The binder covered a surface of the RGS domain of mouse G protein-coupled receptor kinase 6 where the two ends of the domain's sequence came together. Helices and loops from each end contributed hydrophobic side chains, with charged residues among them. The binder, a 75-residue minibinder, laid two helices across this surface.

Target sequence: YHSLCERQPIGRLLFREFCATRPELTRCTAFLDGVSEYEVTPDEKRKACGRRLMQNFLSHTGPDLIPEVPRQLVSNCAQRLEQGPCKDLFQELTRLTHEYLSTAPFADYLDSIYFNRFL

Starting binder sequence: SLSPAEREAKRREYEPNRPEFLEVFTDALLERRRELNEREGKTPEEIERDLAEYKKKAEPYAEELYERYVEQQLN

Folding the sequences together gives this model.
């Protein structure tokens, strides 16, 4: 999963095109992109960036980011964000999101025309 | 619209990634093919023969796919 779908620029593009066919997977890839932006955001703007990310993907009232998202982890991220927006704040949620994508979504990708169109 | 020289310069920026993509993508194709062969109950000798033939198709496919998607990024 990691080498094929995330590490390689063209491989990432292909996997993301597959994900774009499913709203729940698009939410996952949009979250991962949002975390990447958060991590490079200047200190003075990082808290506002993190608040938007929390609201867009981790809201109690919105769709879950992944199945069985740990609510304690989300609450801890919100608290830590307000105390001081460190760059690695979303690292565990990012790991869990990649782990989710590496299971059934990745298996579906390997059977898709995005991976094996001509065979 | 990029000039031919500008397109070539941008294309060269992707060139360092090409060998790793081809290796990783081809390996993924072969592993998926191996899994299908194992589910069909093929012997180890049958699997290795099939994979050798499959690789001849998989490598040109990975090359074509890489070139197609790089061209999309240049446009």

Every structure and outcome below reflected a prediction model's reading of the interface, and none came from an experiment. Each step was made on, and compared with, the baseline, meaning the best design so far.

## Step 1: Position 29

With isoleucine in place of Leu29, on the binder's first helix, the design ranked higher and became the baseline. Leucine had rested against the target's Phe115, whereas isoleucine reached Asn116 as well, so its branching may have fitted better. Elsewhere, binder Glu64 gained a salt bridge to target Arg117.

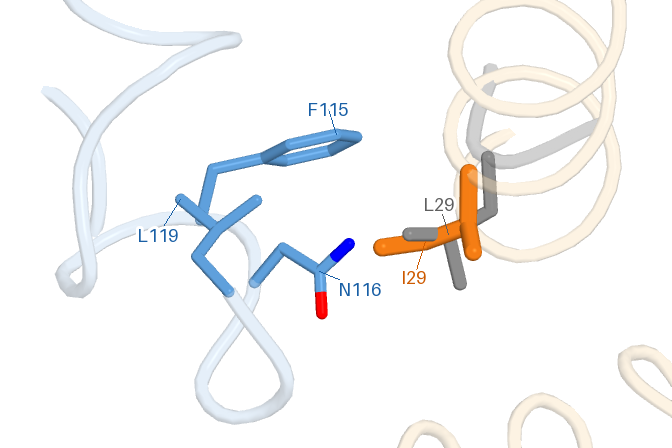
Isoleucine (orange) in place of Leu29 (gray), with target Phe115, Asn116 and Leu119 in blue. Each close-up shows one of several predicted models, with close polar atoms joined by dashes; the discussion ignores those that don't recur across predictions.

## Step 2: Position 32

Glutamate in place of Arg32, on the first helix, sent computed binding sharply down and was discarded. Arginine had formed a salt bridge with target Asp111, and the variant could not be placed reliably. Setting one negative charge opposite another was the likely cause.

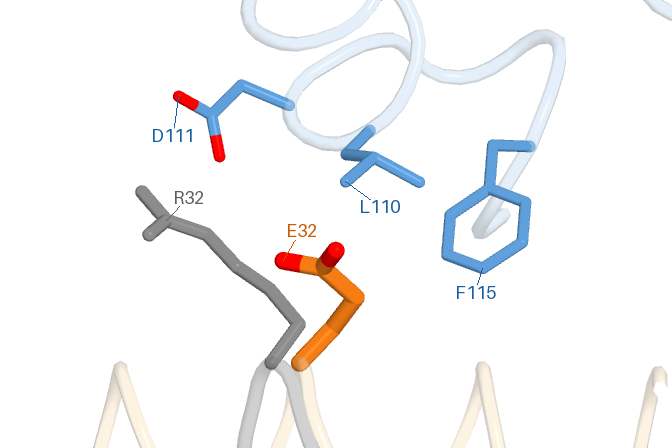
Glutamate in place of Arg32, overlaid on the earlier pose beside target Leu110, Asp111 and Phe115.

## Step 3: Positions 20 and 24

The first helix received asparagine in place of Glu20 and histidine in place of Val24. The pair ranked lower and was dropped. Glutamate had made a salt bridge to target Arg7 and a hydrogen bond to Gln8, but the shorter, neutral asparagine only grazed Gln8. Histidine kept valine's contacts with target Ser3 and Leu4. Either substitution could have been responsible.

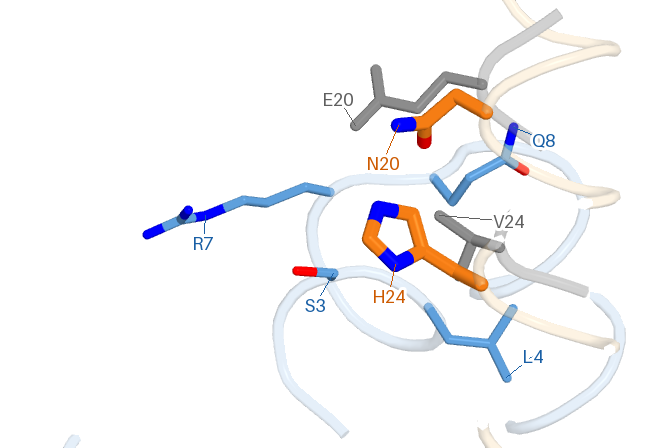
Asparagine in place of Glu20 and histidine in place of Val24, with target Ser3, Leu4, Arg7 and Gln8.

## Step 4: Positions 14 and 69

Tryptophan in place of Tyr14, on the first helix, came with leucine in place of Tyr69, on the second. This design far outperformed the baseline in silico and replaced it. Tryptophan added target Leu13 to the existing contacts with Pro9 and Ile10. Leucine gave up tyrosine's hydrogen bond to target Glu17 but stayed against Ile10, Leu13 and Leu14, an aliphatic patch that plausibly suited it. This step alone could not apportion the gain.

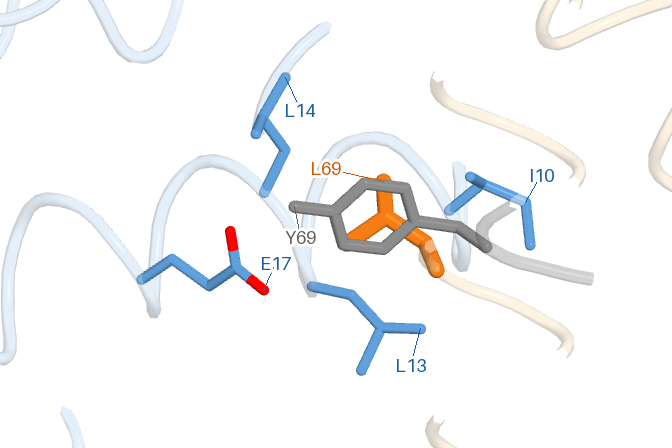
Leucine in place of Tyr69, with target Ile10, Leu13, Leu14 and Glu17.

## Step 5: Position 64

Arginine in place of Glu64, on the second helix, ranked far lower, and the baseline stood. Glutamate had paired with target Arg117, while arginine found no lasting partner. The reversal probably turned an attraction into a repulsion.

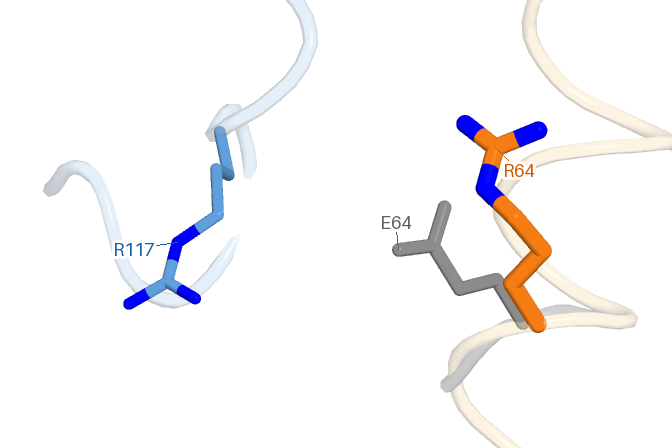
Arginine in place of Glu64, with target Arg117.

## Step 6: Positions 29 and 40

Histidine in place of Ile29 and alanine in place of Glu40, both on the first helix, left the ranking about level and were not adopted. Histidine kept the contacts with target Phe115 and Asn116 and added a hydrogen bond to the Phe115 backbone. Position 40 had no stable contact in either form. Losses elsewhere, including binder Tyr54's hydrogen bond to target Asn116, may have offset the new bond.

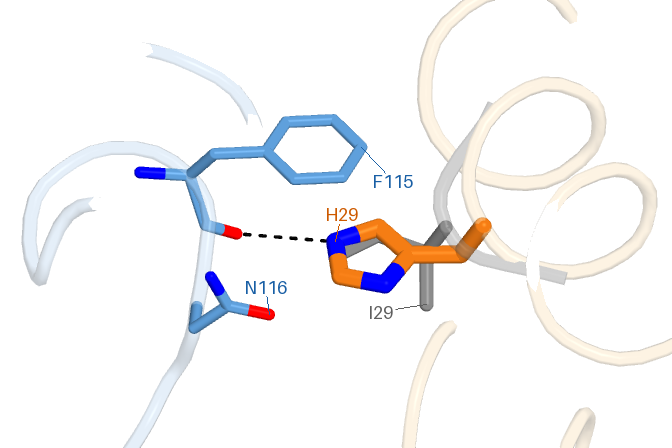
Histidine in place of Ile29, with target Phe115 and Asn116.

## Step 7: Positions 20 and 68

With arginine in place of Glu20 and methionine in place of Arg68, one on each helix, computed binding went down steeply, and neither was kept. Glutamate had lain against target Gln8, and Arg68 had formed a salt bridge with target Glu17. Removing that charge pair may have mattered, but the variant gave no dependable arrangement to inspect.

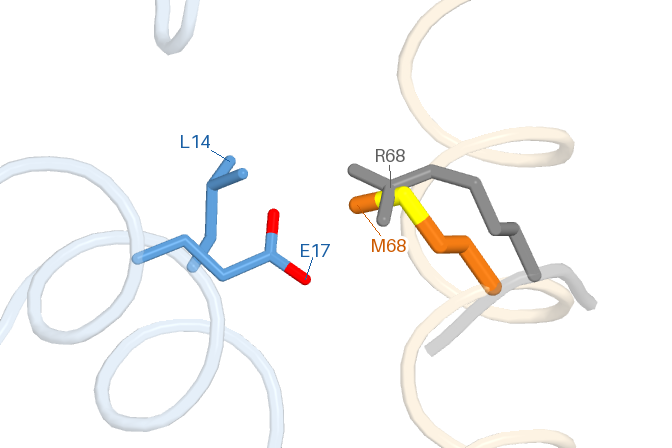
Methionine in place of Arg68, overlaid on the earlier pose beside target Leu14 and Glu17.

## Step 8: Positions 17 and 32

Phenylalanine in place of Asn17 and tyrosine in place of Arg32, both on the first helix, underperformed in silico and were set aside. Phenylalanine preserved the backbone hydrogen bond to target Gln8 and the contact with Pro9. Tyrosine lay against target Leu110, Asp111 and Tyr114, exchanging the Asp111 salt bridge for a hydrogen bond. The lost charge was a plausible cost, though it was not tested alone here.

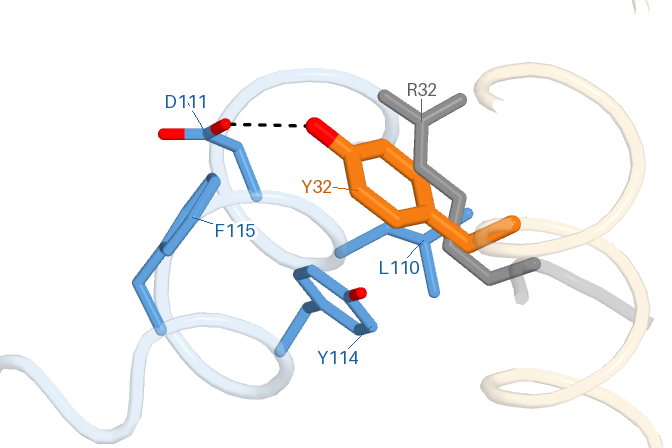
Tyrosine in place of Arg32, with target Leu110, Asp111, Tyr114 and Phe115.

## Step 9: Position 14

Tyrosine in place of Trp14 restored the starting residue and ranked about the same, so tryptophan stayed. Tyrosine touched only target Ile10, where tryptophan had also reached Pro9 and Leu13. Those extra contacts apparently counted for little, which pointed to binder Leu69 as the main source of the gain in step 4.

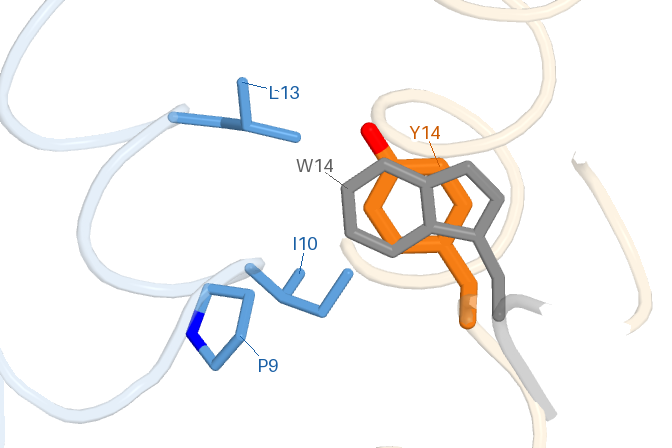
Tyrosine in place of Trp14, with target Pro9, Ile10 and Leu13.

## Step 10: Positions 61 and 69

The second helix took alanine in place of both Tyr61 and Leu69. Computed binding went far down, leaving the baseline unchanged. Tyrosine had hydrogen-bonded to the backbone of target Tyr114 and lain against Phe115, Arg117 and Phe118, of which alanine retained only Phe118. At position 69, only target Leu14 remained in reach. Both truncations probably left surface poorly covered, in unknown proportions.

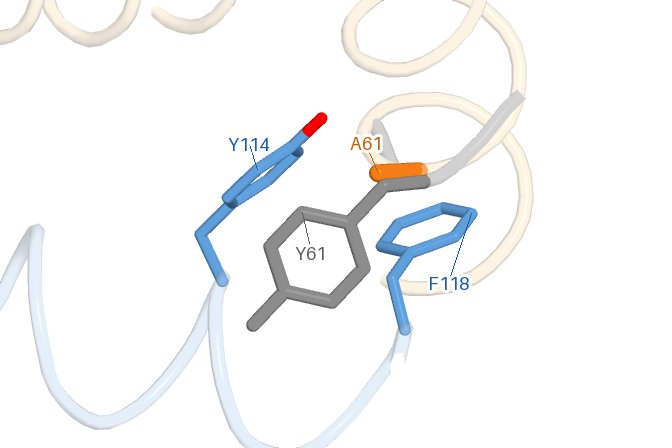
Alanine in place of Tyr61, with the old binder overlaid on the new pose beside target Tyr114 and Phe118.

## Step 11: Position 66

Valine in place of Tyr66, on the second helix, ranked far lower and was rejected. Tyrosine had contacted only target Ile10, yet the variant had no trustworthy placement. That contact hardly explained so large a drop. The ring may also have supported the binder's own fold.

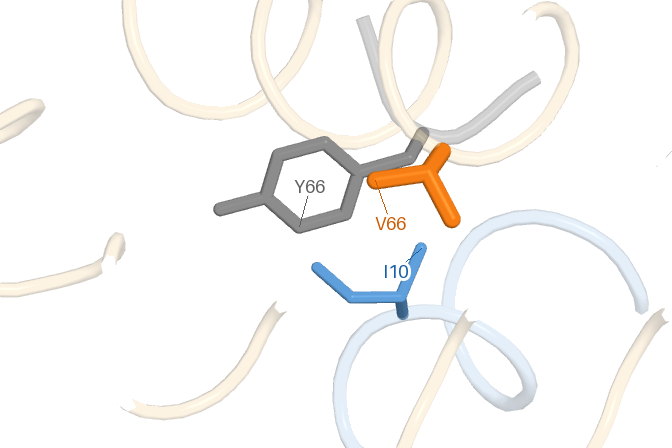
Valine in place of Tyr66, overlaid on the earlier pose beside target Ile10.

## Step 12: Positions 32 and 57

Histidine in place of Arg32 was combined with arginine in place of Lys57, on the second helix. The design ranked lower and was not retained. Histidine touched target Leu110 and hydrogen-bonded to Asp111 without a salt bridge, while position 57 stayed against target Phe118. As in step 8, a largely neutral partner seemed to serve the aspartate less well, although the second substitution clouded the inference.

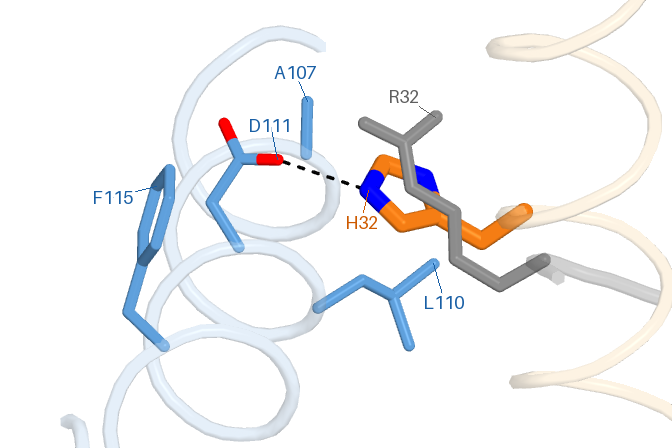
Histidine in place of Arg32, with target Ala107, Leu110, Asp111 and Phe115.

## Step 13: Position 61

Serine in place of Tyr61 underperformed heavily in silico, so tyrosine remained. Serine touched only target Phe118, losing the Phe115 and Arg117 contacts and the hydrogen bond to the Tyr114 backbone. Both side chains carried a hydroxyl, but the ring was presumably needed to fill the space and hold that group within reach.

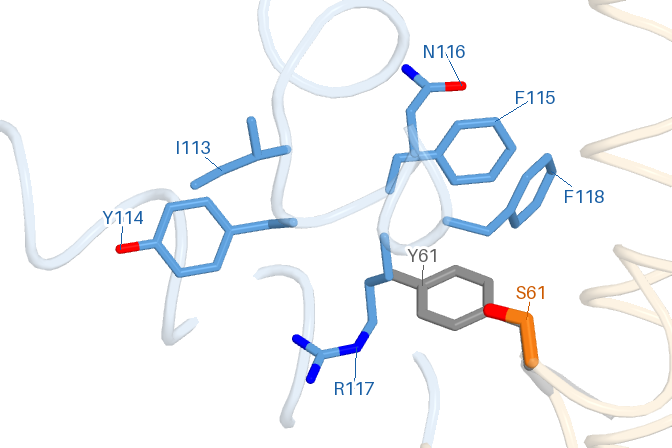
Serine in place of Tyr61, with target residues Ile113 through Phe118.

## Step 14: Position 58

Tryptophan in place of Ala58, on the second helix, drove computed binding sharply down and was dropped. Alanine had just brushed target Phe118. Tryptophan met target Ile113 instead, while binder Phe25 lost target Phe115 and binder Ala28 lost target Leu4. The bulky ring appeared to disturb the surrounding fit.

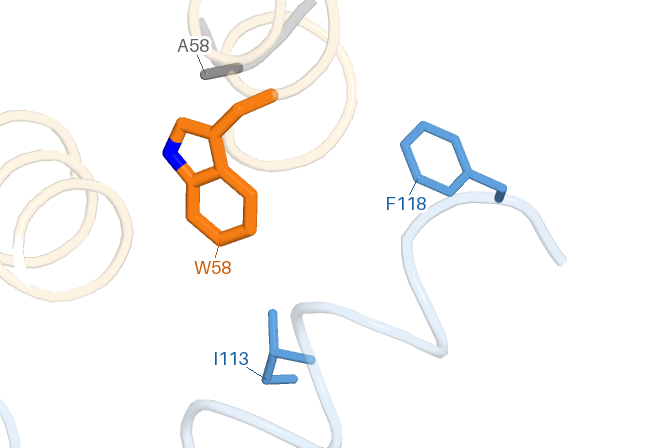
Tryptophan in place of Ala58, with target Ile113 and Phe118.

## Step 15: Positions 64 and 68

With aspartate in place of Glu64 and histidine in place of Arg68, the design ranked far below the baseline, which held. The old residues had formed salt bridges with target Arg117 and Glu17, respectively, and neither replacement made a lasting contact. Aspartate kept the negative charge, suggesting that its bridge also depended on side-chain length.

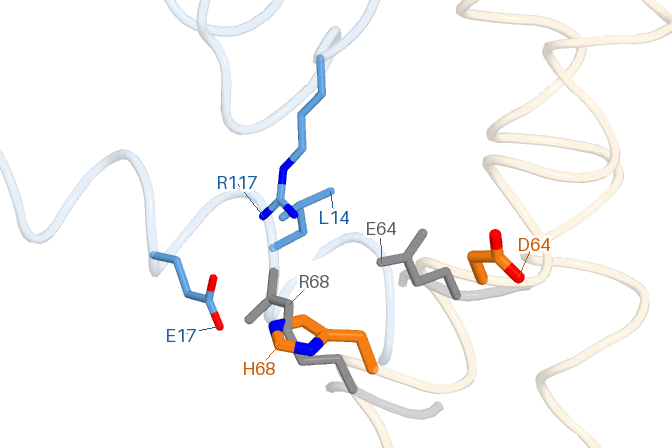
Aspartate in place of Glu64 and histidine in place of Arg68, with target Leu14, Glu17 and Arg117.

## Step 16: Positions 21 and 70

Isoleucine in place of both Phe21, on the first helix, and Val70, on the second, greatly underperformed in silico and was discarded. Phenylalanine had covered target Gln8, Ile10 and Gly11, whereas its replacement met Ile10 and Leu14. Position 70 lost its faint contact with target Ile10, and the binder shifted. A flat ring may have fitted better over the glycine, though neither substitution was isolated.

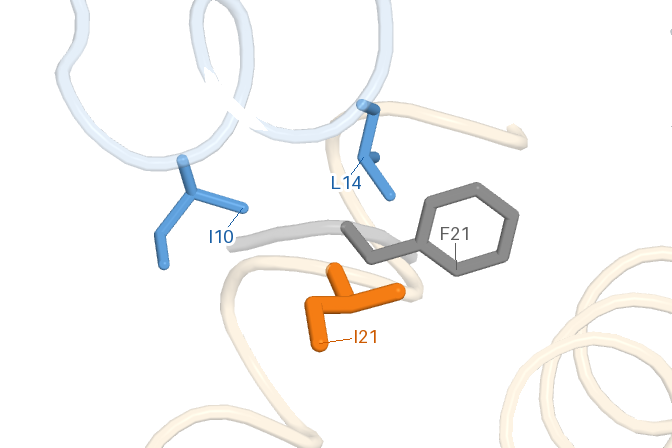
Isoleucine in place of Phe21, with the old binder overlaid on the new pose beside target Ile10 and Leu14.

## Step 17: Positions 17 and 29

Glutamine in place of Asn17 came with histidine in place of Ile29. Computed binding went up, and both entered the baseline. The longer glutamine kept asparagine's contacts and added a hydrogen bond to target Gln8. Histidine again bonded to the backbone of target Phe115, and now also touched Leu119. The level result with histidine in step 6 suggested that glutamine, or the combination, made the difference.

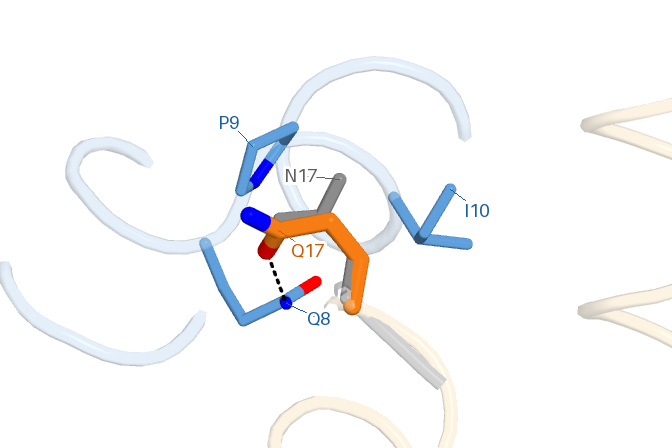
Glutamine in place of Asn17, with target Gln8, Pro9 and Ile10.

## Step 18: Positions 21 and 61

Serine in place of Phe21 and leucine in place of Tyr61 ranked far lower and were not kept. Phenylalanine had covered the area around target Ile10, and tyrosine had engaged target Tyr114 through Leu119. The variant could not be positioned with confidence, probably because it had lost an aromatic anchor on each part of the site.

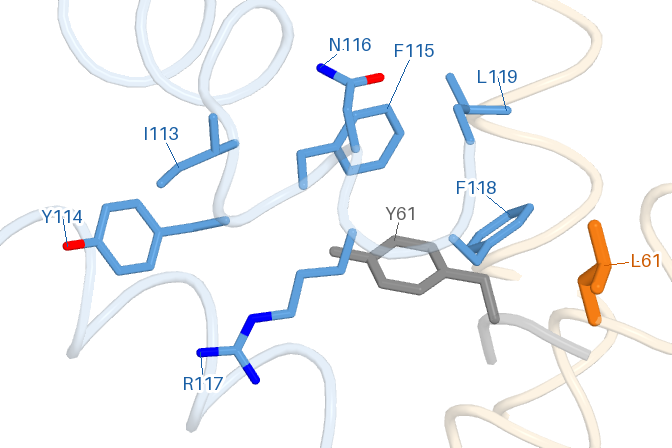
Leucine in place of Tyr61, with target residues Ile113 through Leu119.

## Step 19: Position 13

With tyrosine in place of Glu13, on the first helix, computed binding went far down, and the baseline stayed. Glutamate had made no stable contact with the target, and the variant's placement was uncertain. The contacts did not explain this result.

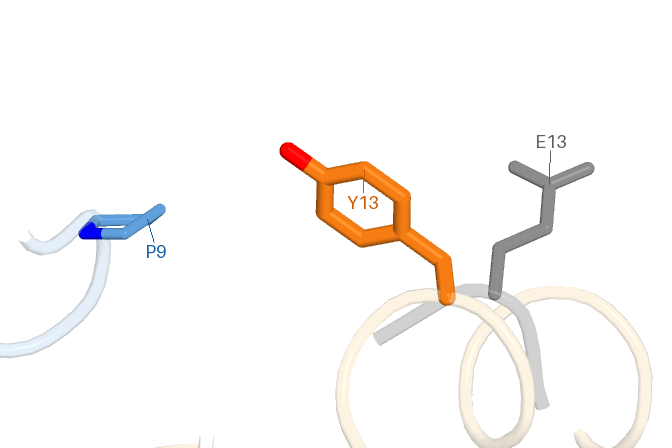
Tyrosine in place of Glu13, overlaid on the earlier pose beside target Pro9.

## What the predictions favored

The best design came from step 17. It carried Trp14, Gln17, His29 and Leu69, ranked far higher than the start, and had a confidently predicted interface.

Final binder sequence: SLSPAEREAKRREWEPQRPEFLEVFTDAHLERRRELNEREGKTPEEIERDLAEYKKKAEPYAEELYERLVEQQLN

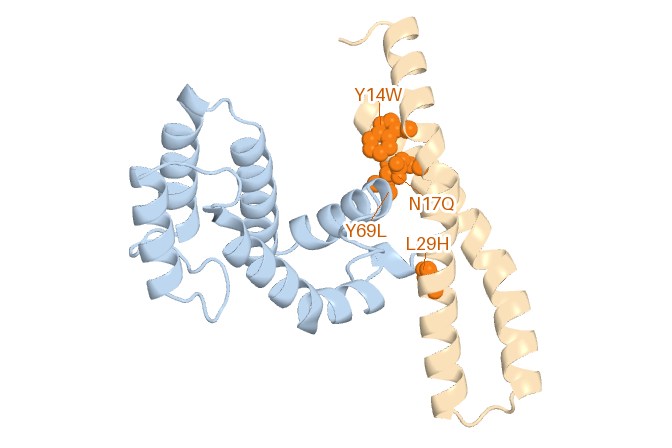
The final complex, with the target pale blue, the binder pale orange and the side chains that differed from the start as orange spheres.

On the target's patch of Ile10, Leu13 and Leu14, the predictions favored aliphatic leucine over tyrosine at binder position 69. Nearby, they favored keeping the binder's Tyr66 and, judging from paired substitutions, Phe21, while position 14 accepted either tyrosine or tryptophan. Against the target's Tyr114 to Leu119 stretch, they favored binder Tyr61, which combined a broad ring with hydrogen bonds to the backbone. The binder's Gln17 and His29, both able to hydrogen-bond, were favored as a pair.

Around these contacts, the predictions favored long side chains of complementary charge: binder Arg32 for target Asp111, binder Glu64 for target Arg117 and, less certainly, binder Arg68 for target Glu17. The changes to avoid in the binder were charge reversals at 32 or 64, small replacements for the interface aromatics, a bulky residue at 58 and, for reasons the contacts did not reveal, tyrosine at 13.